Designing an antibody against a DUF4160 protein

Our target is a small bacterial protein containing a DUF4160 domain.

Its sequence is: MPVVYRIGGLRVVIWPNDHRPAHVHVKGAEGEAVFNLNCPDGPPELRDSYGFKVPDVNRIEAALVELVPTLCAEWRTIHGDY

The site takes in a loop from His19 to Pro21, a loop from Asn38 to Pro44, strand residues Asn36 and Glu45 to Ser49, and a helical face bearing Val54, Val57, Asn58 and Glu61.

We start from this antibody Fv: VH: QVQLVQSGAEVKKPGSSVKVSCKASGGSFSSRAYSWVRQAPGQGLEWMGGIIPILGRTNYAQKFQGRVTITADESTSTAYMELSSLRSEDTAVYYCARPNYDPSTNSYNIVWGQGTMVTVSS VL: QSVLTQPPSVSGAPGQRVTISCTGGNSNIGGGRAVHWYQQLPGAAPKLLIYGNDQRPSGVPDRFSGSQSGTSASLAITGLQADDEADYYCQSSQSGKYVKFFGGGTQLTVL

Folding the sequences together gives this model.
């Protein structure tokens, strides 16, 4: 699994076979959330969520705000354009 | 297949309010961004704002801040846009729209409602 | 005033190529924000034609293409057909915000 970052116990994943618009999958034991990165500077936008509760989704979004430039660079390394 | 169905046309007097509904079917409702876009007769498209229902988070275009309220009812899978203090310049077709991500075709698209004509006249 | 500037109209003959420009600034297109293009046929809701500057949704023919450079984006249409006669809108967003905006629109006439 192509984990590019960790938010505590949660994994931030960019799949090598994925497609634009640039996004990340945030995976934990209880669920998964998908956020559009809105590169290069965000803000990240929830695309979908399964299993997570609202406070967890809000916490993940907040953590991603500061990571967007780094994650956009990772996306470009993997996929070329965002 | 996601489908957006809007409420019917309305005729309103200046100074009143209108509330347009947008019912989603054929897909997940709560974790999707719903946008409202209007188009006055013979004019271009104008983004008004949007909501992500599960979060209750709204964002409004500055032009409409203070006059527009966008809400969602998860139990009926329906988004709403309410515009207050109506003027004749608010006569327009009002559209709702949301993204659709189809993993089976690796495809991204936008699904639009059919539009709701709101006429403001004395 | 529209944040994104488009020519009010363009025209071309069947089979020809036309381009439609969309010019913004450093806080949107020039800041790296993606440009999306919509086609609106008479009496219809808009339809997504191009997203992410240059990506086509499933079902959009490859004679429609998009590009971006600097503070501007361009929609190119080759092999013009009568059915391409429509209004075309670009859309982008404010850097760092959840705010979106459309260009003023371009009326394409096929002569």
């Amino acid at each position: 699994m192509p984990v590019v970052y960790r938010i505590g116990g949660l994994r931030v994943v960019i799949w090598p076979n994925d497609h634009r618009p640039a996004h990340v999958h945030v995976k934990g034991a209880e669920g998964e959330a998908v956020f559009n990165l809105n590169c290069p500077d965000g803000p990240p936008e929830l695309r979908d969520s399964y299993g997570f509760k609202v406070p967890d989704v809000n916490r993940i979004e907040a953590a991603l705000v500061e990571l967007v430039p780094t994650l956009c660079a990772e996306w470009r390394t993997i996929h070329g354009d965002y | 297949q996601v489908q957006l169905v809007q409420s019917g046309a309305e005729v309103k007097k200046p100074g009143s309010s209108v509330k347009v509904s947008c019912k989603a079917s054929g897909g997940s409702f709560s974790s999707r961004a719903y946008s409202w876009v209007r188009q006055a007769p013979g004019q271009g498209l104008e983004w008004m704002g949007g909501i992500i229902p599960i979060l209750g988070r709204t964002n409004y275009a500055q032009k409409f801040q203070g006059r527009v309220t966008i809400t969602a009812d998860e139990s009926t899978s329906t988004a709403y846009m309410e515009l207050s203090s109506l003027r004749s310049e608010d006569t327009a077709v009002y559209y709702c729209a949301r993204p659709n991500y189809d993993p089976s075709t690796n495809s991204y698209n936008i699904v639009w409602g059919q539009g709701t004509m709101v006429t403001v006249s004395s | 005033q529209s944040v994104l500037t488009q020519p009010p109209s363009v025209s071309g003959a069947p089979g020809q190529r036309v381009t439609i420009s969309c010019t913004g600034g450093n806080s949107n297109i020039g800041g790296g924000r993606a440009v999306h293009w919509y086609q609106q046929l008479p009496g219809a809701a808009p339809k997504l034609l191009i997203y992410g500057n240059d990506q086509r949704p499933s079902g959009v023919p490859d004679r429609f293409s998009g590009s971006q450079s600097g503070t501007s984006a361009s929609l190119a249409i080759t092999g013009l057909q009568a059915d391409d006669e429509a209004d075309y809108y670009c859309q982008s967003s404010q850097s760092g915000k959840y705010v979106k905006f459309f260009g003023g629109g371009t009326q394409l006439t096929v002569l």

Binder residues carry H: for the heavy chain or L: for the light, and residues without a prefix are the target's. Numbering runs sequentially along each chain rather than following an antibody scheme. Every structure and binding effect here is computed, and none is measured. A script chooses the edits, and each mutant is made from, and compared with, the best design so far.

We begin with asparagine in place of H:Ile52 and arginine in place of L:Tyr98, and the modelled interface improves. In CDR-H2, nonpolar contact with Leu46 gives way to a hydrogen bond to its backbone, while H:Ile54 now rests against Leu46. In CDR-L3, arginine gives up tyrosine's packing against Pro44 and Glu45 but still meets Pro43 and bonds to the Pro44 backbone. Its positive charge turns a hydrogen bond with Glu61 into a salt bridge. We cannot divide the credit, and both edits go forward.

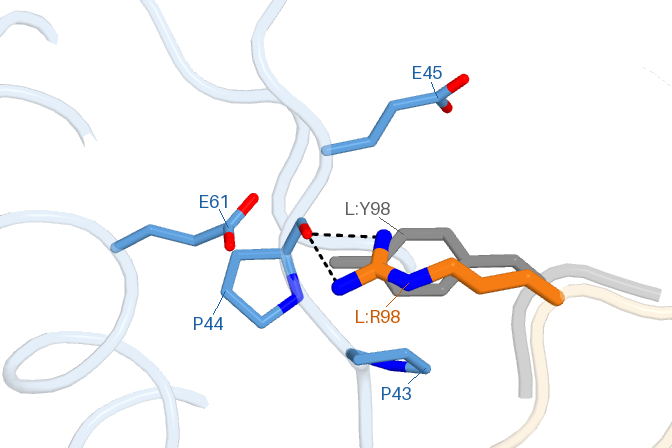
Arginine (orange) in place of L:Tyr98 (gray), with the target's Pro43, Pro44, Glu45 and Glu61 in blue. Only one of the repeated predictions is pictured each time, with dashes for its possible hydrogen bonds; the discussion ignores those that don't recur across predictions.

With tyrosine in place of H:Ser31 and asparagine in place of L:Arg33, the mutant is predicted to bind far worse. The serine only grazes Arg47, whereas the arginine, in CDR-L1, pairs with Asp41 and bonds to the backbones of Asn38 and Gly42. Losing those bonds is a plausible cause, but the mutant cannot be placed reliably, and either edit could contribute. We keep neither.

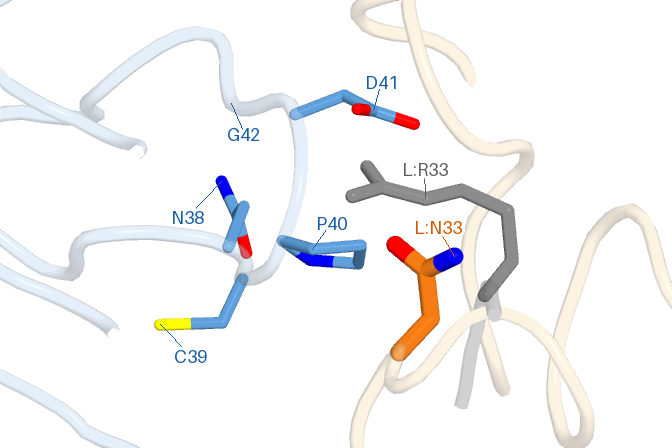
Asparagine in place of L:Arg33, beside the loop from Asn38 to Gly42.

Next is alanine in place of L:Gly31, and the predicted effect is positive. Both residues merely brush Pro40, but elsewhere L:Ser95 gains a hydrogen bond to Asp41. Alanine restricts a backbone more than glycine does, so it may help indirectly by steadying CDR-L1. The edit is kept.

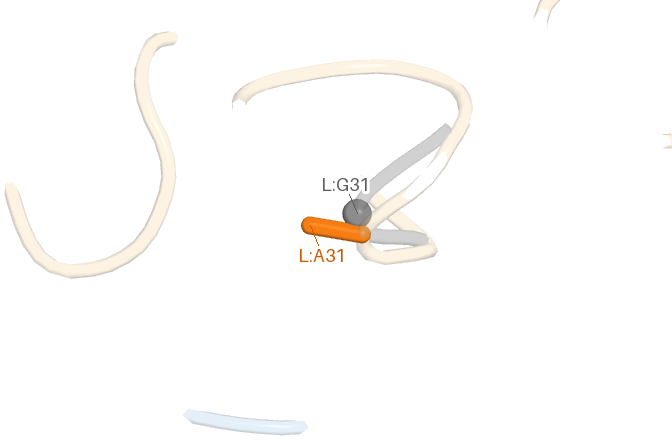
Alanine in place of L:Gly31, with no target residue near enough to draw.

Serine in place of L:Lys97 leaves predicted binding about the same. Long and charged or short and neutral, this CDR-L3 residue hardly reaches Gly42 and Pro43, so there seems little to lose. The lysine stays.

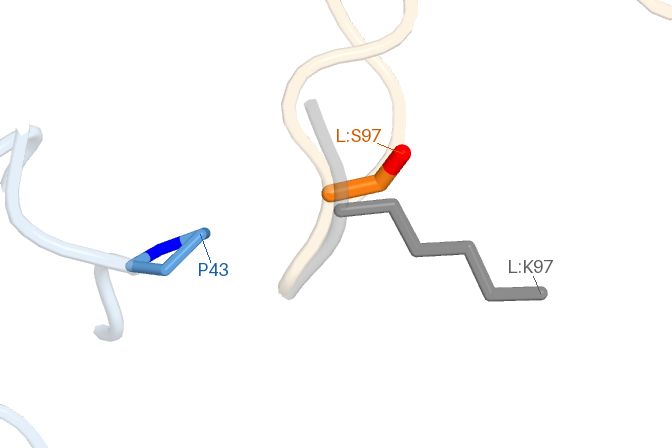
Serine in place of L:Lys97, near Pro43.

With threonine in place of H:Asn106, the modelled interface deteriorates. Both side chains lie against His19 from CDR-H3, so the contacts do not explain the difference. We retain asparagine.

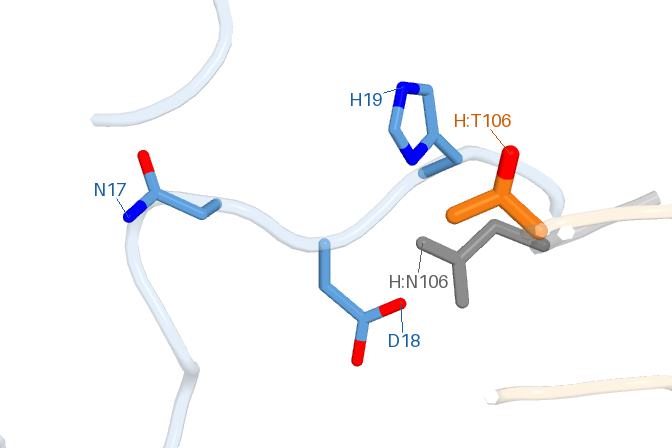
Threonine in place of H:Asn106, with Asn17, Asp18 and His19.

Now take tyrosine in place of H:Ile54 together with valine in place of L:Asp54. The predicted effect is strongly negative. Tyrosine keeps the Leu46 contact, reaches Ser49 and the target's Val54, and bonds to the Phe52 backbone, while H:Arg57 gains a bond to Asn58. In CDR-L2, however, valine cannot replace aspartate's salt bridge with Arg20, and the L:Gly52 backbone also lets go of that arginine. Those losses may outweigh the gains, though neither edit is tested alone. Both are dropped.

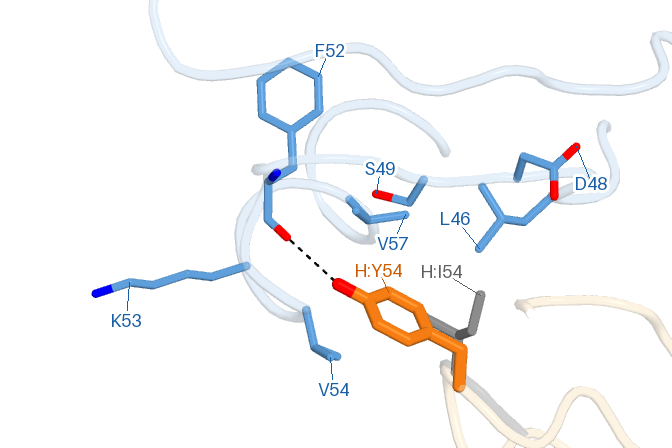
Tyrosine in place of H:Ile54, among Leu46, Ser49, Phe52 and Val54 of the target.

Tyrosine in place of H:Arg32, combined with threonine in place of L:Ser95, is predicted to bind much worse. Beforehand, the arginine in CDR-H1 forms a salt bridge with Asp48 and the serine bonds to Asp41. Tyrosine lacks the charge for that bridge, but the mutant's position is too uncertain to show what happens at either spot. The pair is discarded.

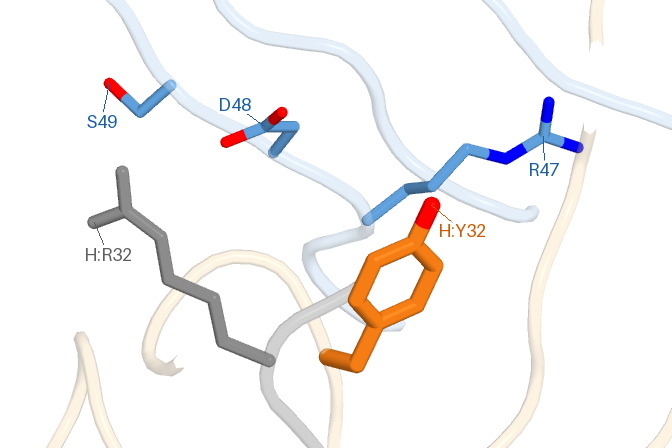
Tyrosine in place of H:Arg32, overlaid on the earlier design's pose beside Arg47, Asp48 and Ser49.

For tryptophan in place of L:Lys97, the predicted effect is negative. Lysine skims Gly42 and Pro43, and the large ring skims only Pro43. The added bulk finds no real packing, although that alone does not account for the decline. Lysine remains.

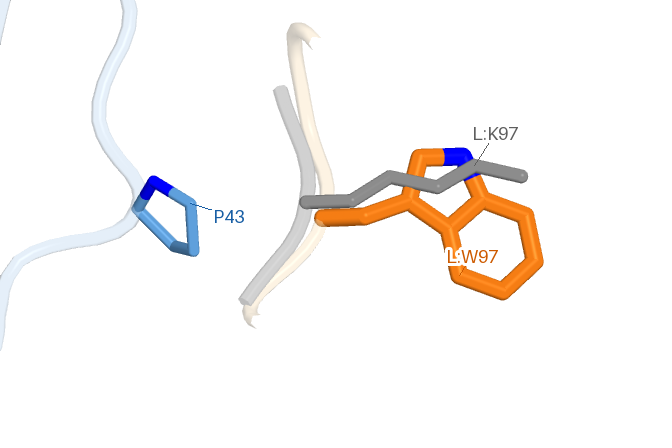
Tryptophan in place of L:Lys97, near Pro43.

Put tryptophan in place of L:Arg98, and the modelled interface deteriorates sharply. Arginine engages Pro43, the Pro44 backbone and Glu61, whereas the mutant has no dependable bound arrangement. A rigid, neutral ring probably cannot stand in for a flexible chain that ends in a positive charge. We keep arginine.

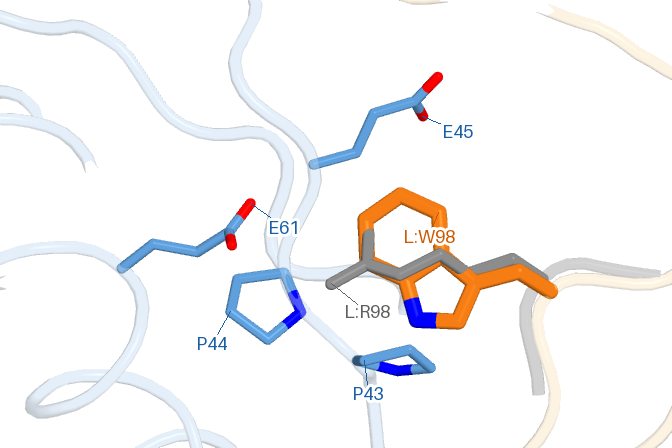
Tryptophan in place of L:Arg98, set onto the earlier design's pose with Pro43, Pro44, Glu45 and Glu61.

With leucine in place of H:Ile54, the mutant is predicted to bind better. The contact moves from Leu46 to the target's Val54, and H:Ser31 gains a hydrogen bond to the Arg47 backbone. These side chains share their size and nonpolar character, so the position of the branch presumably gives leucine a better fit by the helix. This becomes the best design so far.

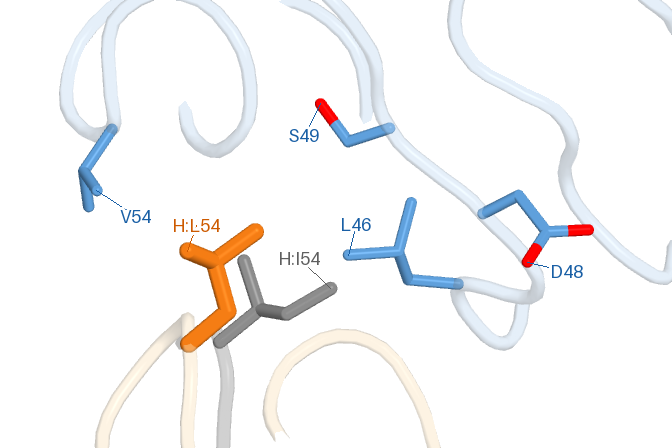
Leucine in place of H:Ile54, with the target's Leu46, Asp48, Ser49 and Val54.

Isoleucine in place of H:Arg32 has a roughly neutral predicted effect. The salt bridge with Asp48 and a bond to the Arg47 backbone give way to packing against Arg47. Meanwhile H:Ser31 switches its bond from that backbone to Asp48, and H:Tyr101 picks up Pro21. These adjustments appear to compensate, suggesting that this salt bridge is replaceable. Without a gain, the edit is left behind.

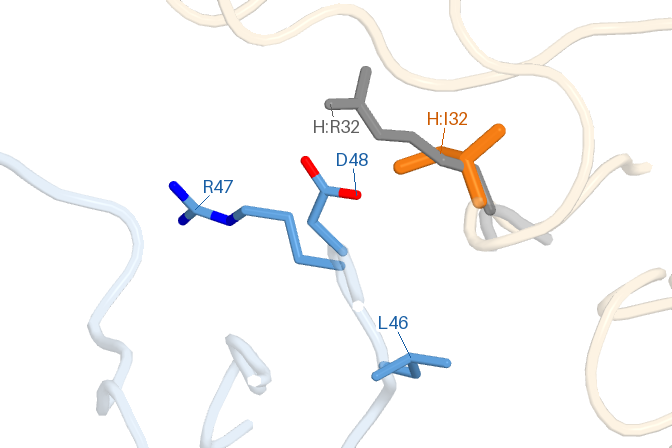
Isoleucine in place of H:Arg32, beside Leu46, Arg47 and Asp48.

Next come asparagine in place of H:Tyr108 and lysine in place of L:Arg98, and the modelled interface deteriorates greatly. In CDR-H3, asparagine trades the ring's contact with Pro21 for a bond to the Arg20 backbone. Lysine keeps Pro43 and the Glu61 salt bridge and adds Glu45, but loses the Pro44 backbone bond. Elsewhere, H:Tyr101 releases Asn36, H:Arg57 bonds to Asn58, and H:Ser31 shifts its bond from Arg47 to Asp48. The new contacts apparently fail to offset the losses, though we cannot blame one edit. Neither goes forward.

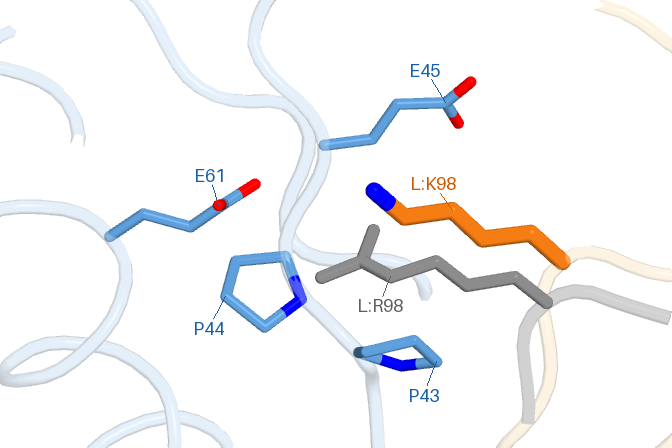
Lysine in place of L:Arg98, with Pro43, Pro44, Glu45 and Glu61.

A mutant with tyrosine in place of both H:Ala33 and L:Arg98 is predicted to bind far worse. It cannot be positioned with confidence. The alanine only just reaches Glu45, while the arginine holds Pro43, Pro44 and Glu61. Because the starting design accommodates L:Tyr98, crowding by H:Tyr33 is a reasonable suspicion, alongside the lost charge. Both edits are set aside.

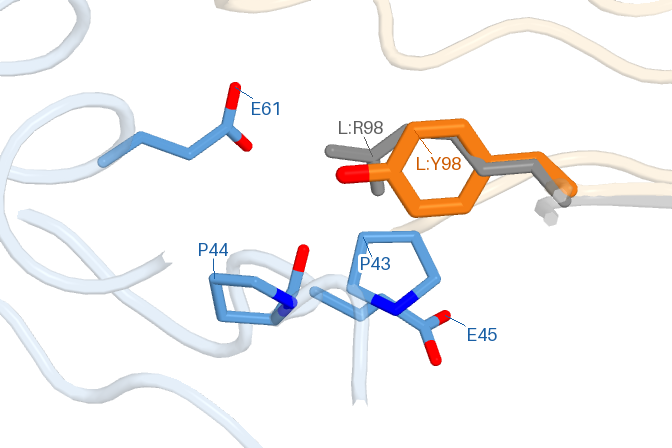
Tyrosine in place of L:Arg98, superimposed on the earlier design's pose near Pro43, Pro44, Glu45 and Glu61.

Phenylalanine in place of H:Tyr101 has a negative predicted effect. This CDR-H3 ring still lies against Arg47 and even adds Pro21, but without a hydroxyl it cannot bond to Asn36. That bond seems worth more than the extra packing, and tyrosine stays.

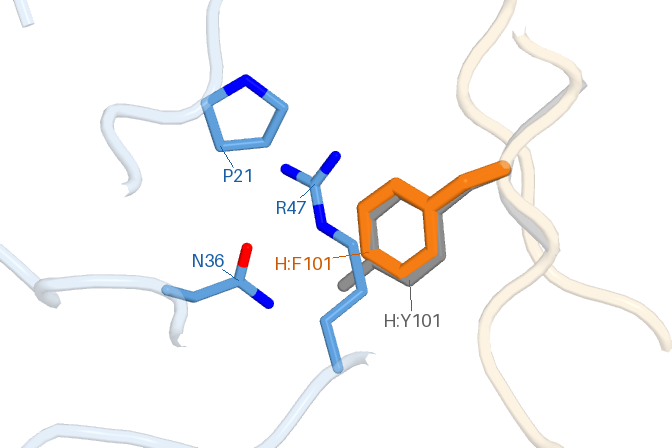
Phenylalanine in place of H:Tyr101, with Pro21, Asn36 and Arg47.

With threonine in place of L:Gly32, the modelled interface deteriorates severely. Faint contacts with Cys39 and Pro40 persist and another appears with Tyr82, which hardly explains so large a change. Perhaps CDR-L1 needs glycine's small size or backbone freedom here. We retain glycine.

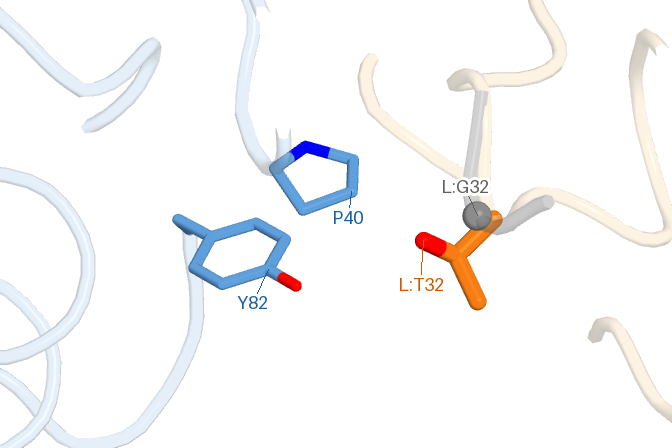
Threonine in place of L:Gly32, near Pro40 and Tyr82.

For tyrosine in place of L:Arg33, the predicted effect is strongly negative. The ring meets Pro40 and preserves a bond to the Gly42 backbone, but the Asp41 salt bridge and the Asn38 backbone bond disappear. The binder also shifts, breaking the bonds from L:Gly96 to Asp41, L:Arg98 to Pro44 and H:Ser31 to Arg47. Arginine appears to hold the wider interface in register, and it is kept.

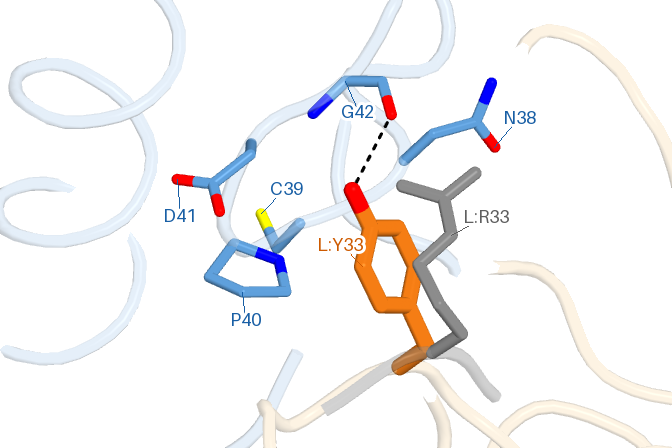
Tyrosine in place of L:Arg33, beside the loop from Asn38 to Gly42.

With arginine in place of H:Tyr101, the mutant is predicted to bind much worse. The Asn36 bond and the packing against Arg47 both go, and a positive charge now sits near that positive target residue. Repulsion would explain why this costs more than phenylalanine does. The edit is dropped.

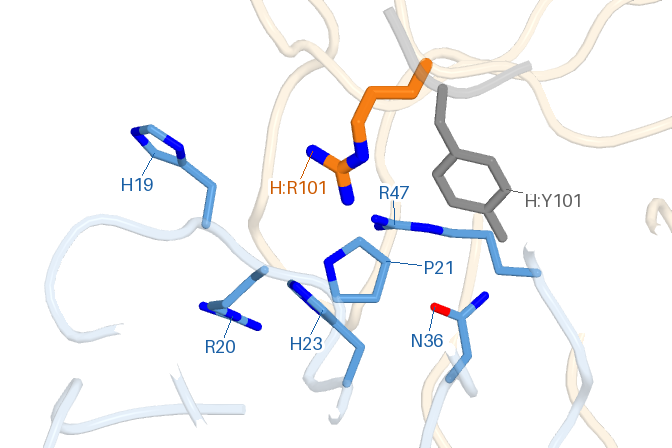
Arginine in place of H:Tyr101, with neighbours including Pro21, Asn36 and Arg47.

The best design overall therefore carries H:Asn52, H:Leu54, L:Ala31 and L:Arg98. Its interface is modelled with confidence, and it is predicted to bind far better than the starting design.

Its sequence is: VH: QVQLVQSGAEVKKPGSSVKVSCKASGGSFSSRAYSWVRQAPGQGLEWMGGINPLLGRTNYAQKFQGRVTITADESTSTAYMELSSLRSEDTAVYYCARPNYDPSTNSYNIVWGQGTMVTVSS VL: QSVLTQPPSVSGAPGQRVTISCTGGNSNIGAGRAVHWYQQLPGAAPKLLIYGNDQRPSGVPDRFSGSQSGTSASLAITGLQADDEADYYCQSSQSGKRVKFFGGGTQLTVL

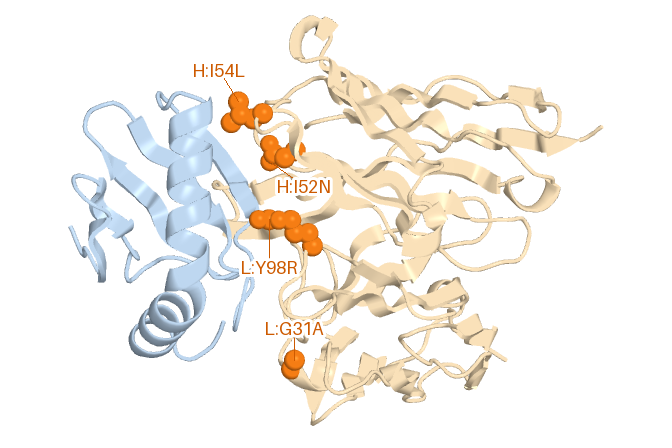
The whole final complex, with the target pale blue, the binder pale orange and the side chains that differ from the start as orange spheres.

So what does this target want? The predictions favor arginines at L:33 and L:98, each pairing with an acid, Asp41 or Glu61, while bonding to the backbone of the same target loop. They favor tyrosine at H:101, with its ring against Arg47 and its hydroxyl at Asn36, and asparagine over threonine at H:106 beside His19. Leucines at H:54 and H:55 cover the nonpolar patch of Leu46, Val54 and Val57. Aspartate at L:54 facing Arg20 and tyrosine at H:108 on Pro21 look worth keeping, though that evidence comes from paired edits.

At the margins, the predictions prefer alanine at L:31 and glycine at L:32, and tolerate isoleucine at H:32 or serine at L:97. They disfavor aromatic replacements for L:Arg33 and L:Arg98, extra bulk at L:32 or L:97, and a positive charge at H:101, next to Arg47.